# Nanobody mutants against a MaoC-like domain-containing protein

The target is a MaoC-like domain-containing protein from Nocardiaceae.

Target sequence: MTASTTTSTTVASPADLLTYVGKPLGTSRWRHITQPDVDQFAKATGDEQWIHVDVERAKTGPFGGTIAHGYMTLSLVAPLFDDILKVENLGMGVNYGLNKTRFPAPVPVGSRVRLSATVANAEEIKGGVQIVASITIEREGGDKPVCIAEAVLRYYD

Starting nanobody, numbered sequentially: QVQLVESGGGLVQAGGSLRLSCAASRSIHPIYGMGWYRQAPGKQRELVADINIKGATNYADSVKGRFTIARDNAKNTAYLQMNSLKPEDTAVYYCNAIRWVDGLQELWGQGTQVTVSS

This is the structural model for those sequences.
Amino acid sequence: MTASTTTSTTVASPADLLTYVGKPLGTSRWRHITQPDVDQFAKATGDEQWIHVDVERAKTGPFGGTIAHGYMTLSLVAPLFDDILKVENLGMGVNYGLNKTRFPAPVPVGSRVRLSATVANAEEIKGGVQIVASITIEREGGDKPVCIAEAVLRYYD
Amino acid sequence: QVQLVESGGGLVQAGGSLRLSCAASRSIHPIYGMGWYRQAPGKQRELVADINIKGATNYADSVKGRFTIARDNAKNTAYLQMNSLKPEDTAVYYCNAIRWVDGLQELWGQGTQVTVSS
């Protein structure tokens, strides 16, 4: 598998996810982290700290440039997870919540990141299946994940 | 635990030079920034100089042209070359380091006395 190759899992129904506990789902596309995207996130959330938005000041700051918000990196789970899991015969998928999240390394603006995930748990619920996905977001060329999360996802028939 | 070990302080005549060193002990996390602050009695701690992991530097106006900061990333060590020292440079000099451990972490040394006699 090359660094640019996406891998994915397709299941025939929500119920099939019950058989995926402990199994990897795939690896997403690379996503380029750009200053315009970070600026939009800062404006939308009101988190306009200089480490994210002040390019000139950040050049001499500790990271040598601006960094993405940790929460922006976490928000990429939604679009990137679509690269790695497709559930057929699906009524509705819901981002139900998160159990825990960590940000082990900063994300310099200009980096590329990608997502991979494993099914940590799966259980029947009324009308569907709930999974806990163990998610890792890595940076191209990085030693450590930039985000680790447990996402709780519901898939209804 | 990471410790910052400072050396090179002491007593020097006005116009003289000193070189401060600050070595970070073993760290599994990158040291993104290193620098020096100083505090004279009755004054607030102030930035003297810092340097980031890419080598970009900042200096206080009062030391520009006289002090030079450098770092050796392989050794996690920062150096402050202090030339043309003045009595007003007398202070405790504190090493500072910035690293990332699930968020920004700021580390401080114990301080080293620099005394510049007239």
């Amino acid at each position: 598998m090359t660094a640019s190759t996406t891998t994915s899992t397709t299941v025939a129904s929500p119920a099939d996810l019950l058989t995926y506990v402990g199994k990897p789902l795939g690896t997403s596309r690379w996503r380029h982290i750009t200053q315009p995207d970070v600026d939009q996130f800062a404006k939308a959330t009101g988190d306009e700290q200089w480490i994210h938005v002040d390019v000139e000041r950040a050049k001499t700051g500790p990271f040598g440039g601006t960094i993405a918000h940790g929460y922006m990196t976490l928000s990429l789970v939604a679009p990137l997870f679509d690269d790695i899991l497709k559930v057929e015969n699906l009524g509705m998928g819901v981002n139900y919540g998160l159990n825990k999240t960590r940000f082990p390394a900063p994300v310099p603006v200009g980096s590329r990141v990608r997502l991979s995930a494993t099914v940590a748990n799966a259980e029947e619920i009324k009308g569907g299946v709930q999974i806990v996905a163990s998610i890792t977001i890595e940076r191209e060329g990085g030693d450590k994940p930039v985000c680790i999360a447990e996402a709780v996802l519901r898939y209804y028939d | 635990q990471v410790q910052l070990v400072e050396s090179g302080g002491g007593l020097v005549q006005a116009g003289g030079s000193l070189r401060l060193s600050c070595a970070a002990s073993r760290s599994i996390h990158p040291i993104y920034g290193m620098g020096w602050y100083r505090q004279a009695p009755g004054k607030q701690r102030e930035l003297v100089a810092d340097i980031n992991i890419k080598g970009a530097t900042n200096y206080a106006d009062s030391v520009k042209g006289r002090f030079t900061i450098a770092r050796d990333n392989a050794k996690n060590t920062a150096y402050l070359q202090m030339n043309s020292l003045k009595p007003e440079d007398t202070a405790v000099y504190y090493c500072n380091a910035i690293r990332w451990v699930d968020g920004l972490q700021e580390l401080w040394g114990q301080g080293t006395q620099v005394t510049v006699s007239s």

All structures and binding outcomes here are computed predictions, not measurements.

## 1. Y32F+N52V

With Y32F+N52V, predicted binding is weaker than for the starting parent. The parent's Y32, in CDR1, rests against target P62, F63 and P106, while N52, in CDR2, hydrogen-bonds to the target G61 backbone and touches P62. The mutations remove a hydroxyl and an amide, and the mutant cannot be placed reliably. Losing the hydrogen bond may matter, but neither mutation is isolated.

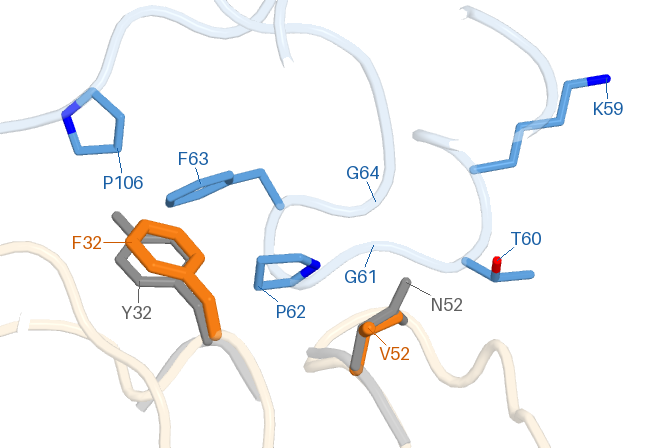
Y32F+N52V overlaid on the parent's pose near target G61, P62, F63 and P106, with old side chains gray, new ones orange and target residues blue. The close-ups each come from a single predicted structure, whose polar contacts are dashed; the text follows the consensus of the predictions, so the two can differ.

## 2. W100L

Predicted affinity falls sharply with W100L. In CDR3, W100 lies against target F63, I67, A105 and P106 and hydrogen-bonds to the F103 backbone. Leucine stays hydrophobic but lacks the broad ring and its NH donor, which probably explains why no dependable pose emerges.

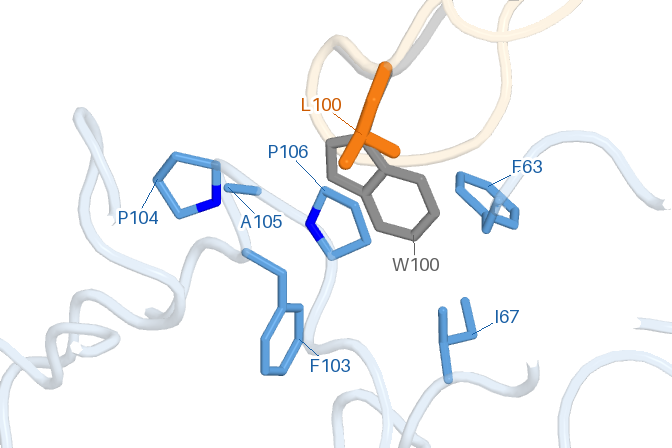
W100L overlaid on the parent's pose among target F63, I67 and F103 to P106.

## 3. G33Y+N52R

G33Y+N52R is expected to be a much weaker binder. The parent's G33, in CDR1, only grazes target P62. Tyrosine adds a ring there, while a long, charged arginine replaces the amide that bonds to target G61. The pose is uncertain, and either mutation could be responsible.

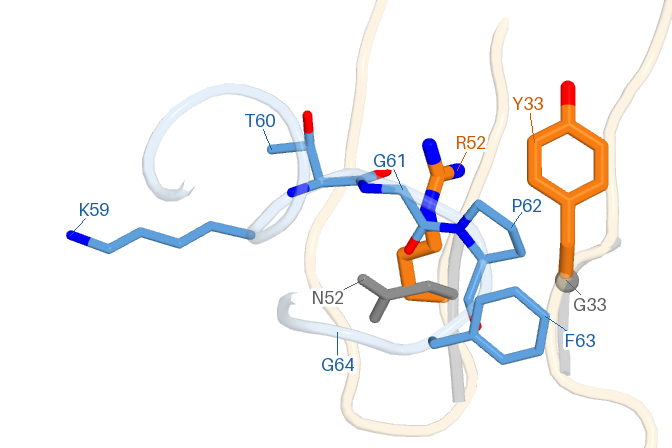
G33Y+N52R overlaid on the parent's pose beside target K59 to G64.

## 4. P30I

P30I gives stronger predicted binding and becomes the parent. Neither residue at this CDR1 position makes lasting contact with the target, so direct contacts do not explain the gain. Replacing proline may let the loop settle differently.

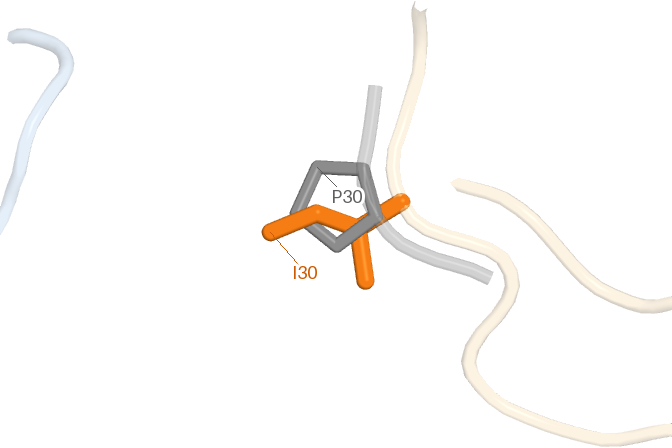
P30I, with no target residue near enough to draw.

## 5. I53L+D102H

For I53L+D102H, predicted affinity falls. In CDR2, I53 brushes target P62, and leucine loses that touch. In CDR3, D102 sits against target R102 and hydrogen-bonds to the F103 backbone; histidine contacts target R102, F103 and P104 without that bond.

Binder L104 gains contact with target I51, but binder N52 loses a bond to the target K59 backbone, and binder K54 leaves target G64. The added packing seems not to repay the lost hydrogen bonds, though the mutations' effects cannot be separated.

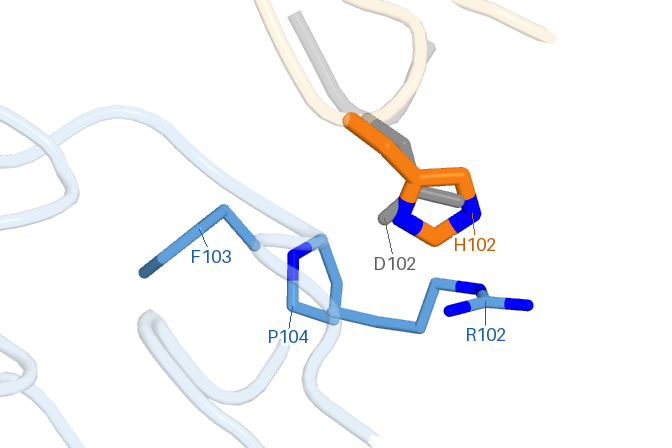
D102H beside target R102, F103 and P104.

## 6. K54T

Predicted binding is weaker with K54T. The parent's CDR2 lysine lies against target G64 and hydrogen-bonds to its backbone. Threonine makes no persistent contact, probably because it is too short to reach.

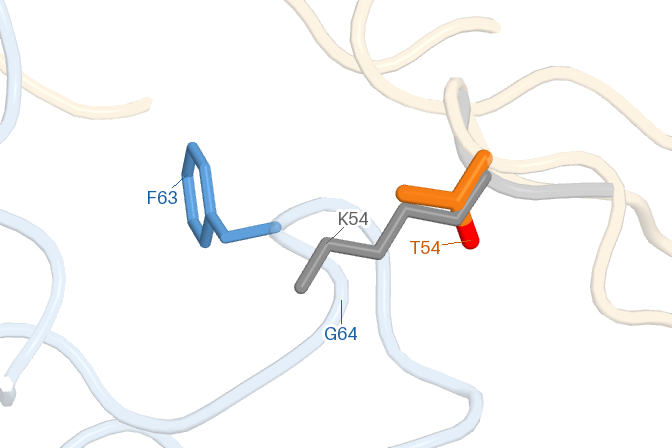
K54T near target F63 and G64.

## 7. G33V+I53T

G33V+I53T brings a large fall in predicted affinity. Both original residues only skim target P62, and the mutant has no reliable pose, so contacts explain little. A branched valine might strain CDR1, or the more polar threonine might unsettle CDR2.

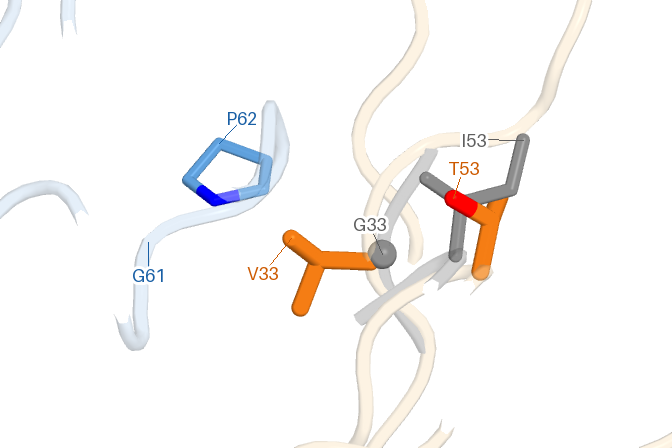
G33V+I53T overlaid on the parent's pose near target G61 and P62.

## 8. L104A

L104A leaves predicted binding about the same, and the parent is kept. The CDR3 leucine leans on target F63, which alanine hardly reaches. This hydrophobic contact appears to contribute little in this parent.

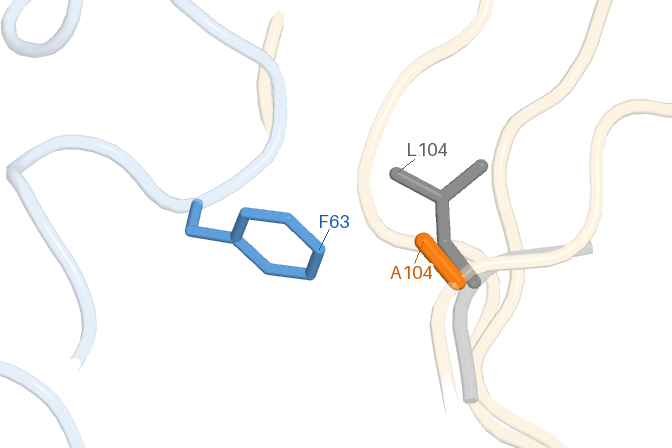
L104A next to target F63.

## 9. N52L

The N52L mutant is expected to be a far weaker binder. The parent's N52 hydrogen-bonds to the backbone of target K59 and G61 and rests on P62. Leucine is similar in size but cannot make those bonds, and no trustworthy pose results. This suggests that the target's exposed backbone needs a polar partner.

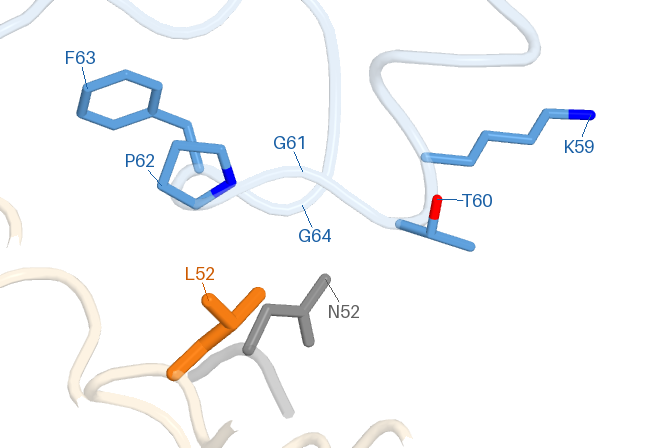
N52L alongside target K59 to G64.

## 10. D102G

With D102G, predicted affinity drops steeply. The parent's aspartate contacts target R102 and bonds to the F103 backbone, whereas the mutant cannot be positioned with confidence. Glycine removes a negative charge beside an arginine and may also make CDR3 too flexible.

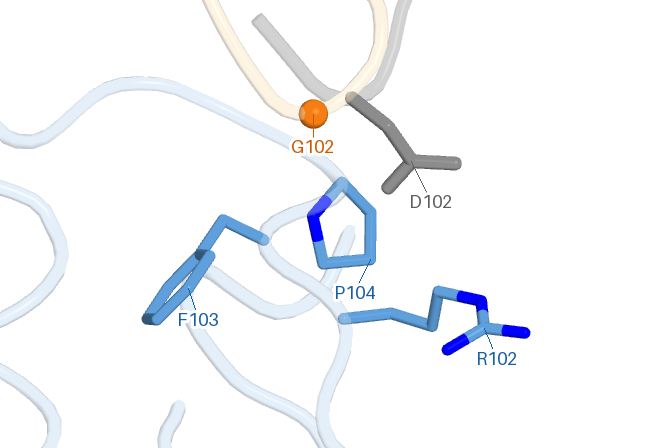
D102G near target R102, F103 and P104.

## 11. Y32E

Y32E raises predicted affinity and is carried forward with P30I. Glutamate keeps the tyrosine's contacts with target P62 and F63 but gives up P106.

Elsewhere, binder framework Y37 gains a hydrogen bond to target R57, CDR2 D50 forms a salt bridge with the same arginine, and N52 packs against target G61. Binder N52 loses its bond to target K59, and binder K54 lets go of target G64. The benefit probably comes from a shift toward the helical R57, since the glutamate gains no partner of its own.

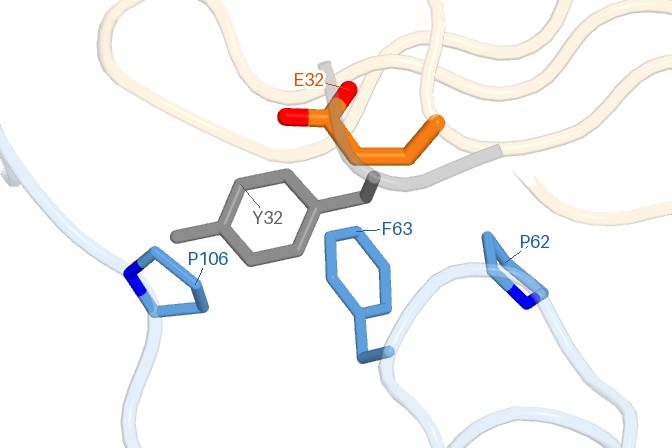
Y32E beside target P62, F63 and P106.

## 12. N52V

On the new parent, N52V weakens predicted binding. Valine still sits against target G61 and P62 but loses the hydrogen bond to the G61 backbone. Binder A56 also parts from target T60, while binder E106 gains a bond to target Q49. As with leucine, nonpolar packing seems a poor substitute for the amide.

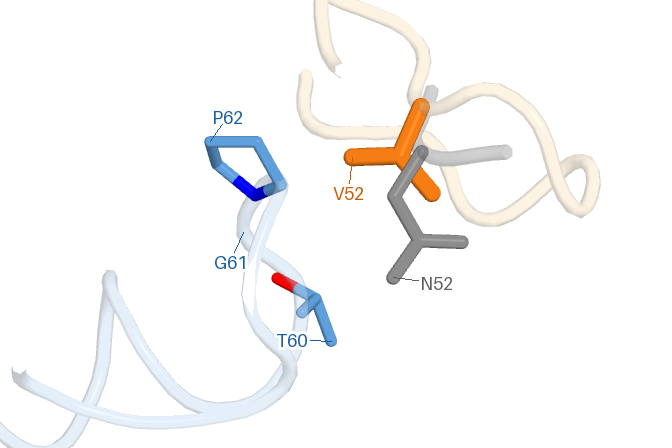
N52V against target T60, G61 and P62.

## 13. G33W+E106Q

G33W+E106Q is expected to be a stronger binder and becomes the parent. Where glycine only grazed target P62, tryptophan spreads across target W50, G61 and P62. In CDR3, glutamine turns a faint contact with target Q49 into a hydrogen bond.

Binder framework L47 now meets target R57, binder N58 bonds to target T60, and binder D102 forms a salt bridge with target K144. Binder E32 pulls back from target P62 and F63, and binder N52 loses its G61 bond. Both the buried ring and the amide pairing could help, and neither is tested alone. Still, position 33 evidently has room for a large side chain, so size alone is unlikely to explain the earlier tyrosine and valine mutants.

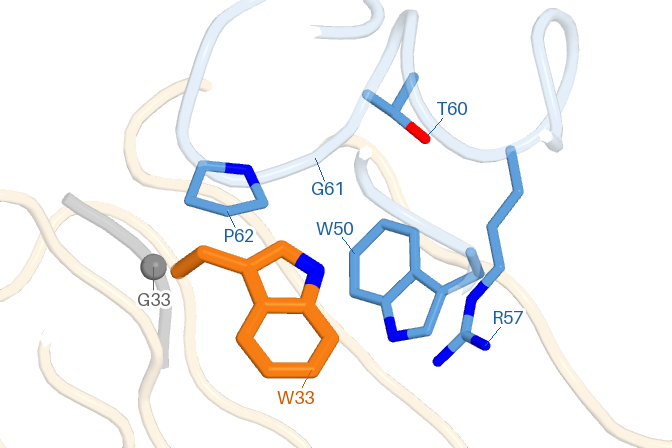
G33W among target W50, R57, T60, G61 and P62.

## 14. L104Y+Q106T

Predicted binding is much weaker for L104Y+Q106T. Tyrosine keeps the leucine's contacts with target I51 and F63 and adds Q49, but the shorter threonine loses the hydrogen bond to Q49.

Binder E32 returns to target P62, while binder L47 and D50 lose their hold on target R57 and binder N58 loses its new bond to target T60. Together, the mutations may tilt the nanobody away from that helix.

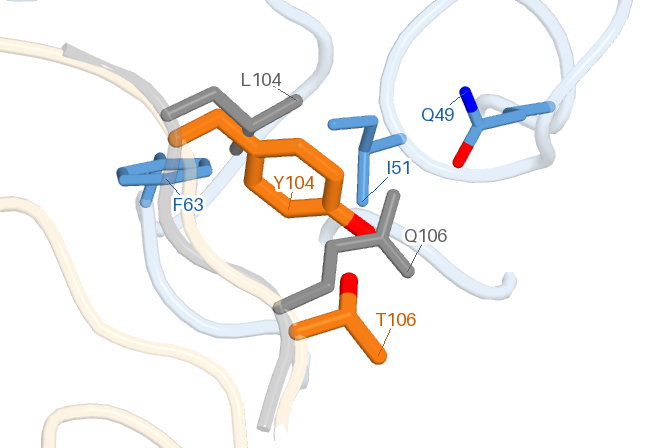
L104Y+Q106T near target Q49, I51 and F63.

## 15. E32K

Predicted affinity is essentially unchanged by E32K, so glutamate stays. Both side chains only brush target P62. Tolerance of a charge reversal suggests that position 32 now lies at the edge of the interface, where its charge matters little.

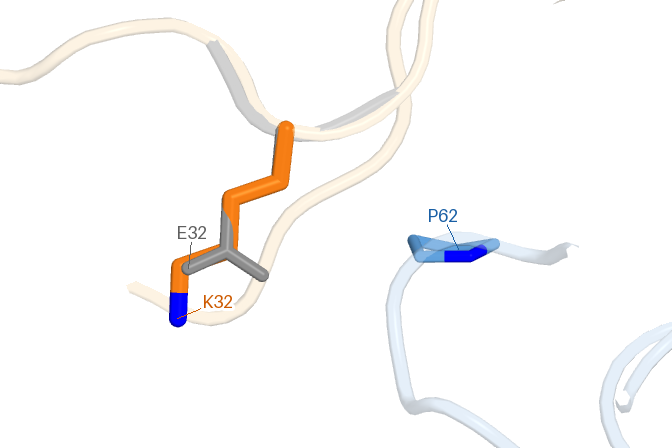
E32K near target P62.

## 16. D102F

D102F makes predicted binding far weaker. The parent's aspartate pairs with target K144, a salt bridge that phenylalanine cannot form, and the mutant has no convincing pose. Together with the glycine and histidine mutants, this suggests that an acid suits this spot near the target's basic residues.

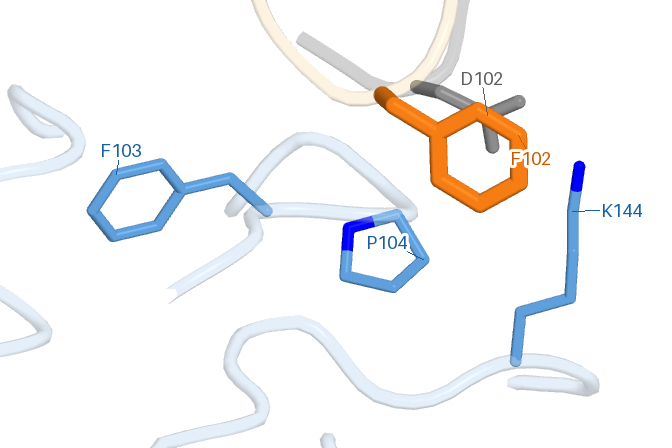
D102F beside target F103, P104 and K144.

## 17. W100S+L104N

With W100S+L104N, predicted affinity falls a long way. The parent's W100 nestles among target F63, I67 and F103 to P106, hydrogen-bonding to the F103 and P104 backbone, while L104 covers target I51 and F63. Smaller polar residues replace both, leaving the pose unresolved. The earlier W100L and L104A results point to the tryptophan as the likelier cause, although these mutations are not separated here.

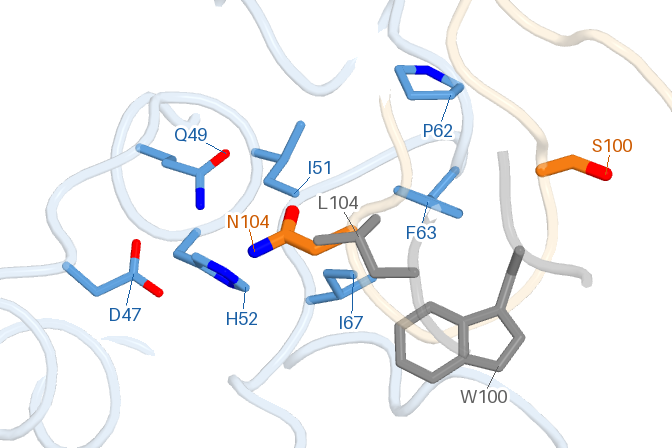
W100S+L104N overlaid on the parent's pose near target Q49, I51, P62, F63 and I67.

## What the predictions favor

The best design is mutant 13, which carries P30I+Y32E+G33W+E106Q. Its predicted binding is far stronger than that of the starting nanobody, and its interface is modelled with confidence.

Final sequence: QVQLVESGGGLVQAGGSLRLSCAASRSIHIIEWMGWYRQAPGKQRELVADINIKGATNYADSVKGRFTIARDNAKNTAYLQMNSLKPEDTAVYYCNAIRWVDGLQQLWGQGTQVTVSS

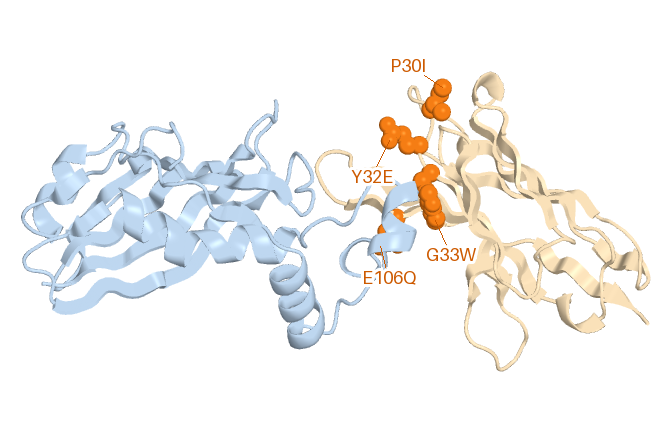
The whole final complex, with the target pale blue, the binder pale orange and side chains that differ from the start shown as orange spheres.

The predictions favor broad hydrophobic side chains over the target's aromatic and proline-rich surface. Binder W100 fills the patch between target F63, I67 and F103 to P106 while bonding to its backbone, and binder G103 adds a backbone-to-backbone bond with target F103. Binder W33 and I98 cover target W50 and P62, with I98 and L104 also meeting target I51 and F63.

Around this core, the predictions favor matched polar partners. Binder N52 offers an amide to the target backbone, finally at T60, a residue that binder A56 and N58 also engage. Acids at binder positions 50 and 102 pair with target R57 and K144, and binder Y37 and L47 help hold R57. Binder Q106 bonds to target Q49. Of these polar positions, 52 and 102 have the support of single mutations.

Isoleucine is favored over proline at binder position 30, apparently indirectly, and position 32 accepts either charge. The changes to avoid are shrinking W100, making position 52 nonpolar, removing the acid at 102, shortening K54 while it reaches target G64, and combinations that pull the binder away from target R57.